# Side-chain mutations in a minibinder against a BlaI/MecI/CopY family regulator

The binder covered a mostly helical surface of its target, a BlaI/MecI/CopY family transcriptional regulator from Bacteroidota. Phenylalanine, proline, valine and methionine side chains formed a hydrophobic patch there, with charged residues nearby, and the 72-residue minibinder laid two helices against it. All structures and binding effects described here were computed, and none should be taken as an experimental result.

Target sequence: MEALTKTEEKVMQILWAIRKGFVKDVIDGMPDPKPPYNTISSLIRILEKKGFVGHRAYGKTHEYFPTVSKLAYRKFTFQSFLTNYFEGSPEKVVSFMVNEEKLSADEIQRIVELLDKEEKPPKKTGHAD

Starting binder sequence: GPSPAETRELLRKLRKAIKAYRLFDNLARDYEANYDKDDEEDAKDAHELIGLMEAIRDFAGSLIQSLIEALQ

A model of the two together, with the target as the first chain:
């Protein structure tokens, strides 16, 4: 699994929330000013190449859906965090938090935010049912 | 027993270990409450993520116990 850019992650956050949609539906979820159609279409094709998005054809148009769940991506980012900063060791996370004399509440909050990126765990994926 | 300076350092570490314990215990509980129990793949990913958070919590718990013993 590859790490997403900030813009790619924004597209995925919309797709996880709506569960499926056309390029227009993704654009509608973006903040103003709305990005151009071709910008979002290109990002979605990159996400398909990265294995995050699939599609279903409806005539000449494609309806897109996530193929990687929000929870699966959060697991990946948490494991990458452990690997990159703590050698994959839960023990080293605790040792860092305990032994760092200047670790402030803000720094602890930033670690929490890295682990739980602003949102609750994914909701039920019942649309595919 | 420990010197006054050692006691202050042990208490500082104990407070931080308790904070680490509570942080990862809360994260594990939140994920346990909120994953899709009917989606087998989602449940597998949730249990793996919860397991990692619980491992961190449990190490903090062991450290808390060791620090309490050192204060006595």
């Amino acid at each position: 699994m590859e790490a997403l850019t900030k813009t790619e992650e924004k597209v995925m956050q919309i797709l996880w929330a709506i569960r499926k949609g056309f390029v227009k539906d993704v654009i509608d979820g973006m903040p103003d000013p709305k990005p151009p159609y071709n910008t979002i279409s290109s990002l979605i094709r990159i996400l398909e190449k990265k294995g995050f998005v699939g599609h279903r054809a409806y005539g000449k148009t494609h309806e897109y859906f996530p193929t990687v769940s929000k929870l699966a991506y959060r697991k990946f980012t948490f494991q990458s965090f452990l690997t990159n900063y703590f050698e994959g060791s839960p023990e080293k996370v605790v040792s860092f938090m305990v032994n760092e004399e200047k670790l402030s509440a803000d720094e602890i909050q930033r670690i929490v935010e890295l682990l739980d990126k602003e949102e609750k765990p994914p909701k039920k994926t019942g649309h595919a049912d | 027993g420990p010197s006054p300076a050692e006691t202050r350092e042990l208490l500082r570490k104990l407070r931080k270990a308790i904070k680490a314990y509570r942080l990862f215990d809360n994260l594990a509980r939140d994920y346990e409450a909120n994953y899709d129990k009917d989606d087998e793949e989602d449940a597998k990913d949730a249990h793996e993520l919860i397991g990692l958070m619980e491992a961190i919590r449990d190490f903090a718990g062991s450290l808390i116990q060791s620090l309490i013993e050192a204060l006595q």

Each variant was made from the best design up to that point, called the parent, and compared with it.

## A20->G

The A20->G variant's predicted hold on the target was looser than the parent's. A20, in the binder's first helix, had rested against target M97, and with glycine no reliable binding arrangement emerged. Losing the methyl group probably spoiled a close fit, and glycine may also have destabilized the helix.

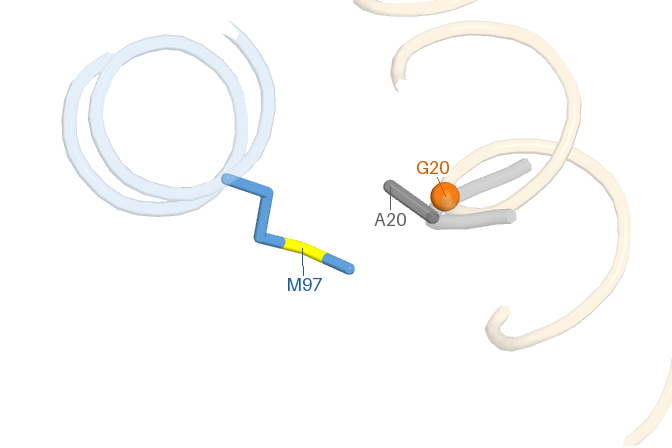
A20->G beside target M97, with the old side chain in gray, the new one in orange and target residues in blue. Only one of the repeated predictions is pictured each time, with dashes for its possible hydrogen bonds; some don't hold up in repeat predictions, and the text doesn't count them.

## N34->M

With N34->M, the parent was roughly matched as a predicted binder. N34, in the first helix, had only grazed target P122, and methionine found no consistent partner. The binder shifted and its L52 lost contact with target Q79, at no evident net cost. The mutation was not kept.

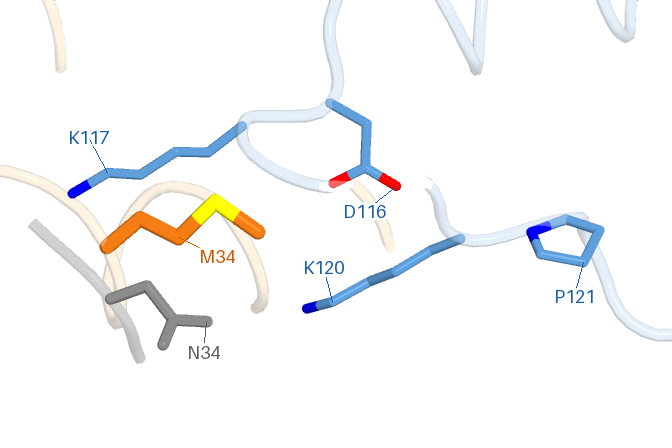
N34->M with target D116, K117, K120 and P121.

## L49->E

Computed affinity after L49->E stood below the parent's. L49, in the second helix, had packed against target K75 and F78, whereas the variant could not be placed with confidence. Glutamate might in principle pair with the lysine, but burying a charge beside the phenyl ring probably cost more than that could repay.

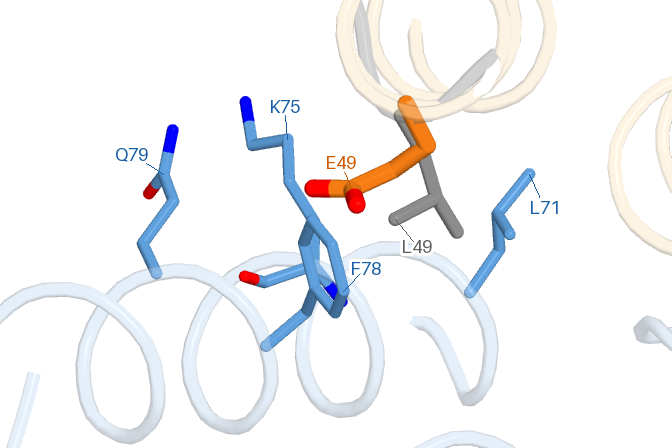
L49->E overlaid on the parent's pose, with target L71, K75, F78 and Q79.

## D42->E

Judged against the parent, the D42->E variant had a firmer modelled hold. In the second helix, aspartate had scarcely reached target S69 and L71, while glutamate packed against L71. The extra methylene apparently supplied reach without changing the charge. Although binder L49 lost its contact with target K75, this variant became the parent.

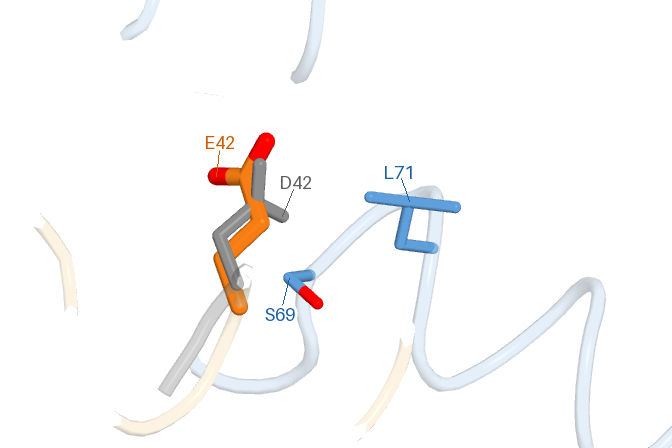
D42->E beside target S69 and L71.

## F24->Y

F24->Y left the parent the better predicted binder. The ring, on the first helix, still lay against target F78 and V93 and now also met L115, while binder L23 lost target V112. These contacts did not clearly explain the decline, though a hydroxyl may have been poorly accommodated among such nonpolar neighbors.

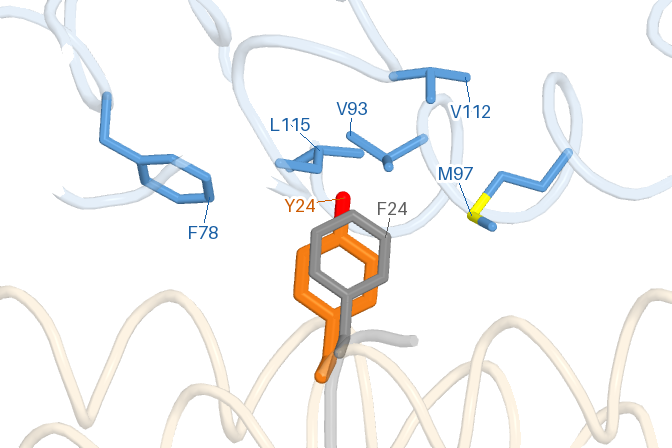
F24->Y among target F78, V93, M97, V112 and L115.

## I56->V

Predicted affinity after I56->V fell far below the parent's. From the second helix, I56 had touched target F78, P90 and V93 together, and the valine variant had no dependable pose. Valine keeps the branching and is only one carbon smaller, which suggested that the full length of isoleucine was needed to fill this space.

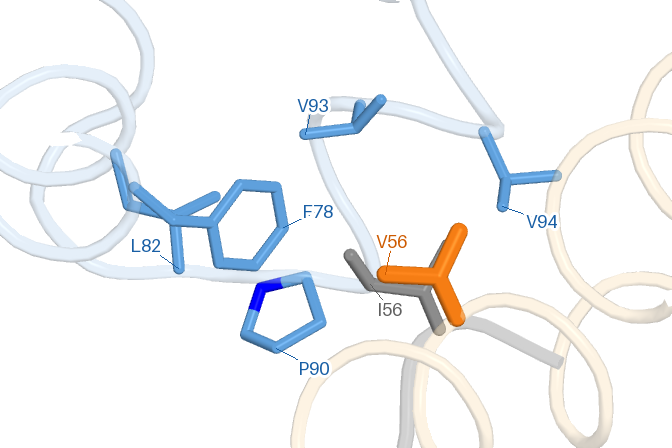
I56->V among target F78, L82, P90, V93 and V94.

## E42->V

The E42->V variant was expected to hold the target more loosely than the parent did. Glutamate's packing against target L71 gave way to glancing contact with S69 and L71, and binder L23 lost target V112. Valine, like the original aspartate, seemed too short, so reach probably mattered more here than hydrophobicity.

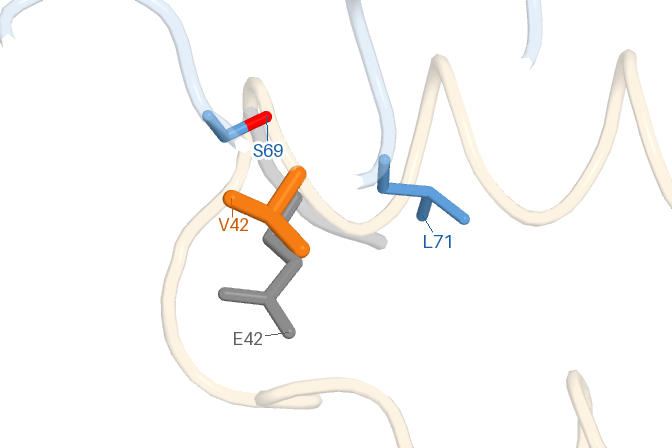
E42->V beside target S69 and L71.

## D45->E

After D45->E, the parent remained by far the better binder in the predictions. D45, in the second helix, had sat against target A72 and formed a salt bridge with K75. Glutamate preserved the charge but gave no convincing complex. The lengthening that helped at binder position 42 probably disturbed an already well-spaced ion pair here.

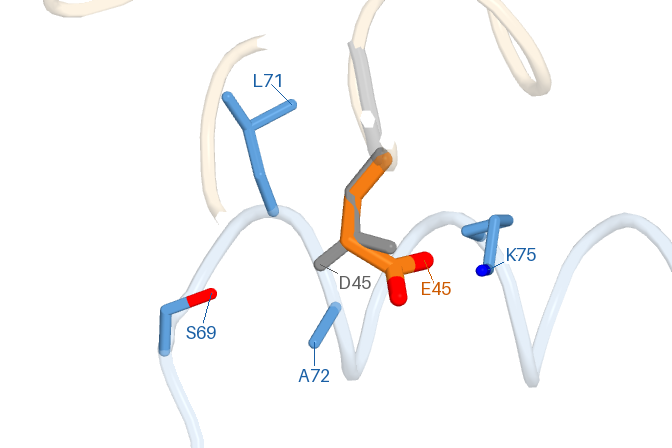
D45->E overlaid on the parent's pose, with target S69, L71, A72 and K75.

## A20->S

Modelled affinity after A20->S stood far below the parent's. Where alanine had packed against target M97, serine left the binder's placement uncertain. The added hydroxyl was small, but it presumably had to shed water beside the methionine without gaining a good hydrogen-bond partner.

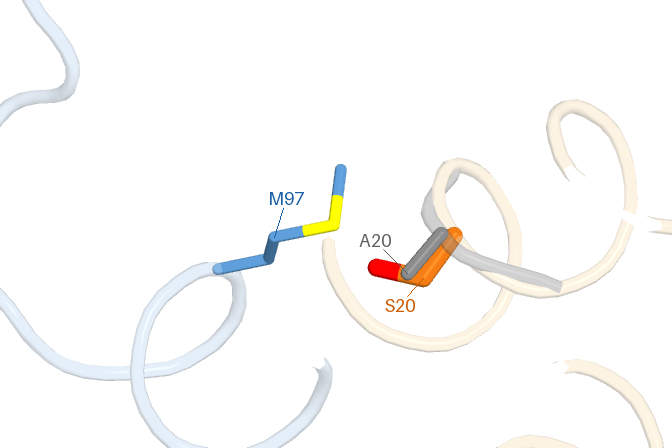
A20->S beside target M97.

## A20->Q

Compared with the parent, the A20->Q variant had a much looser predicted grip. Alanine's contact with target M97 again gave way to an unresolved pose, probably because glutamine was too large and polar for the space. Together with glycine and serine, this pointed to a site closely fitted to a methyl group.

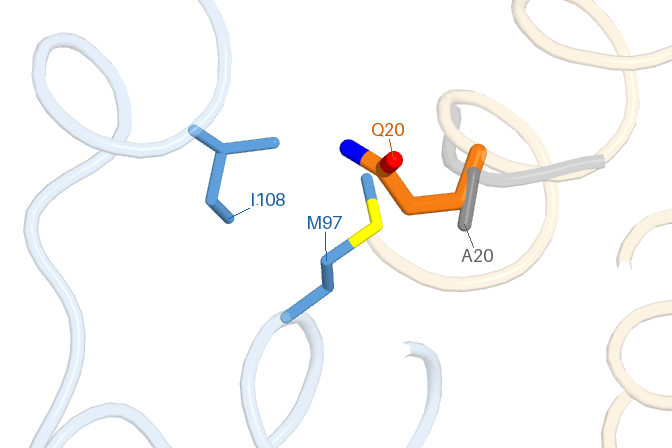
A20->Q overlaid on the parent's pose, with target M97 and I108.

## R12->H

R12->H left the parent ahead in computed binding. Arginine, in the first helix, had only brushed target V98, whereas histidine packed against target E100 and hydrogen-bonded to it. Binder L23 meanwhile lost target V112. The contacts offered no clear cause, and a new hydrogen bond was evidently no guarantee of improvement.

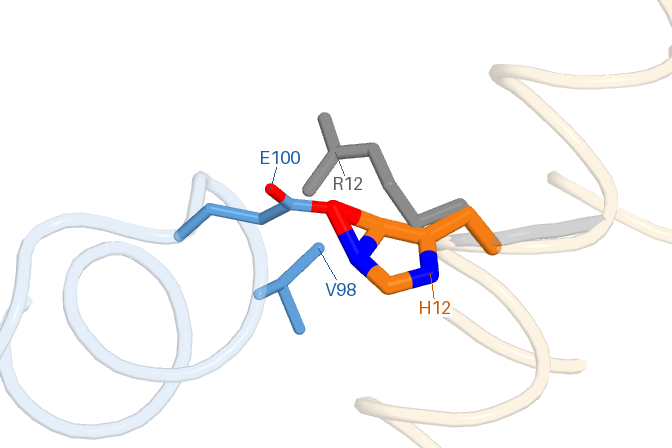
R12->H beside target V98 and E100.

## K13->V

Expected affinity after K13->V dropped far below the parent's. K13, in the first helix, had leaned on target V98, and the variant could not be positioned reliably. Lysine's long aliphatic stem can act as a packing surface, and valine probably lacked that reach, besides being less suited to a helix.

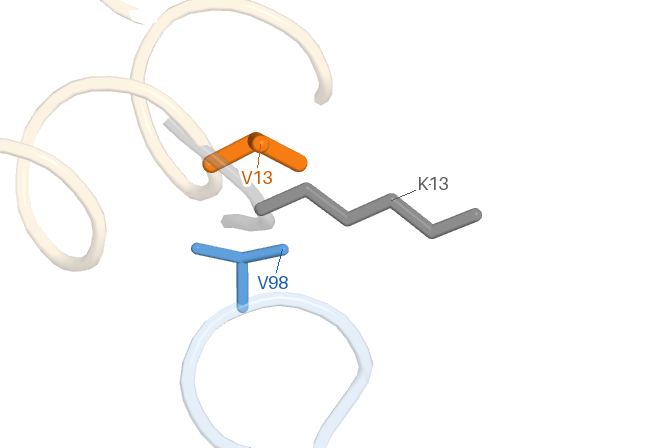
K13->V beside target V98.

## K16->Y

The K16->Y variant's modelled hold was far looser than the parent's. K16, a turn along from binder K13, had also lain against target V98, and tyrosine yielded no trustworthy arrangement. A rigid ring may not have fitted where the flexible lysine did, though the lost charge could also have mattered.

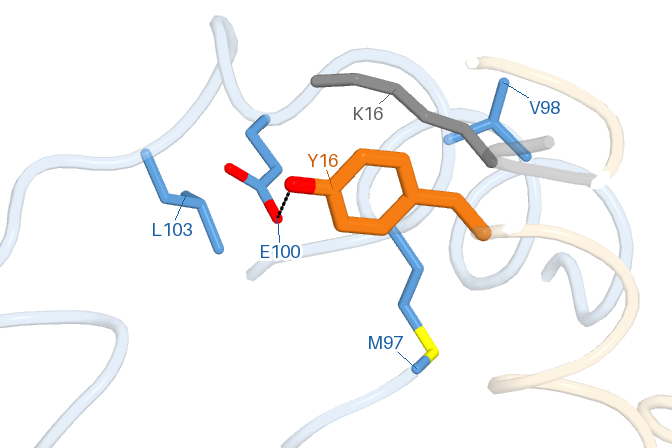
K16->Y with target M97, V98, E100 and L103.

## F24->A

Against F24->A, the parent was much the better predicted binder. The mutation removed the ring that had covered target F78 and V93, and no well-defined complex remained. Alanine probably left a hydrophobic cavity. Read alongside tyrosine, it suggested that this position needed both bulk and a nonpolar tip.

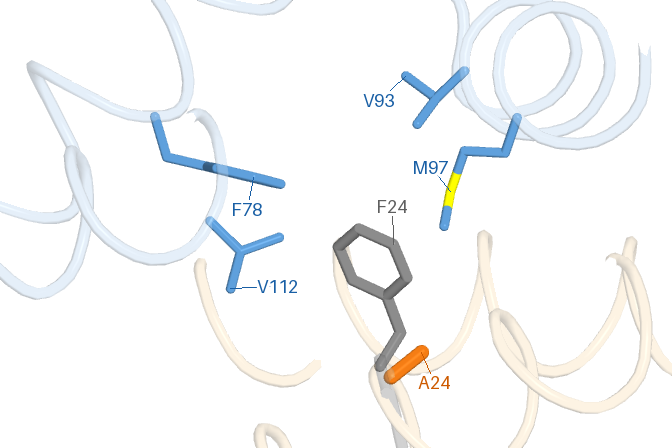
F24->A overlaid on the parent's pose, with target F78, V93, M97 and V112.

## F59->V

Computed affinity after F59->V rose above the parent's. Valine, in the second helix, met the same target residues as phenylalanine, E91 and V94, while binder L23 and A55 lost target V112 and P90, respectively. The contacts did not account for the gain, although a compact side chain may have let the helix settle more comfortably. This variant, which retained D42->E, became the parent.

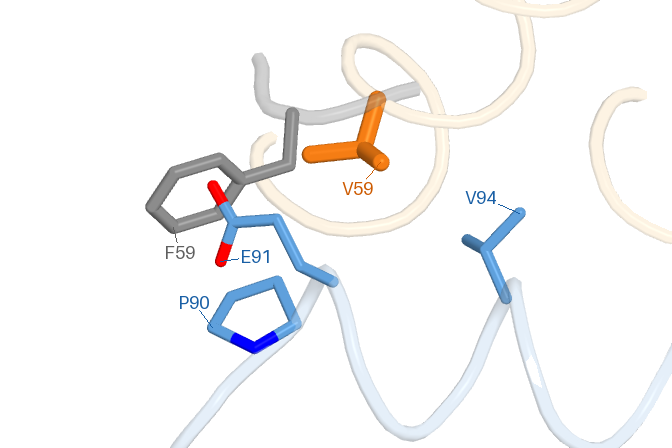
F59->V beside target P90, E91 and V94.

## M53->F

With M53->F, the parent was outperformed in predicted binding. Methionine, in the second helix, had touched target F78. Phenylalanine kept that contact and extended to target L115, and binder L52 gained packing against target L82. The ring probably filled the hydrophobic space more completely, and the mutation was kept.

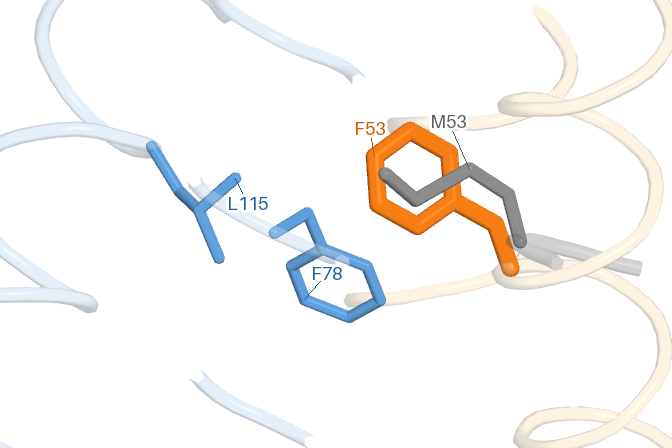
M53->F beside target F78 and L115.

## The design with D42->E, F59->V and M53->F

The best design carried these three mutations, all in the second helix, and was predicted to bind far better than the starting one.

Final binder sequence: GPSPAETRELLRKLRKAIKAYRLFDNLARDYEANYDKDDEEEAKDAHELIGLFEAIRDVAGSLIQSLIEALQ

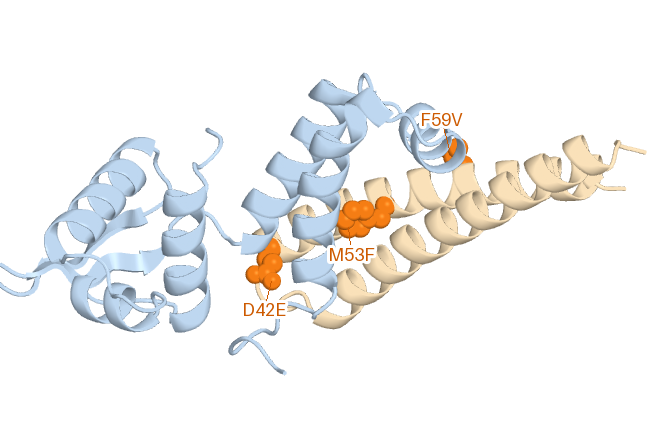
The whole final complex, with the target in pale blue, the binder in pale orange and the side chains that differ from the start as orange spheres.

## What this target wanted from a binder

The predictions favored a closely fitted nonpolar core around target F78, made of binder F24, L49, L52, F53 and I56. Phenylalanine was the preferred side chain among those tried at binder positions 24 and 53, as were leucine at 49 and isoleucine at 56. Smaller groups suited the neighboring surface, with binder A20 against target M97 and binder V59 against target E91 and V94.

Around that core, the predictions favored charged side chains of particular lengths. Binder K13 and K16 packed against target V98, and binder E42 reached target L71. Binder D45 and E48 formed salt bridges with target K75, although E48, like L52 in the core, was never varied.

The changes to avoid, on these predictions, were added polarity at binder positions 20, 24 and 49, lost volume at 20, 24 and 56, a short side chain at 13 or 42, a bulky ring at 16 and a longer acid at 45. Even a single carbon, removed from I56 or added to D45, carried a large predicted cost.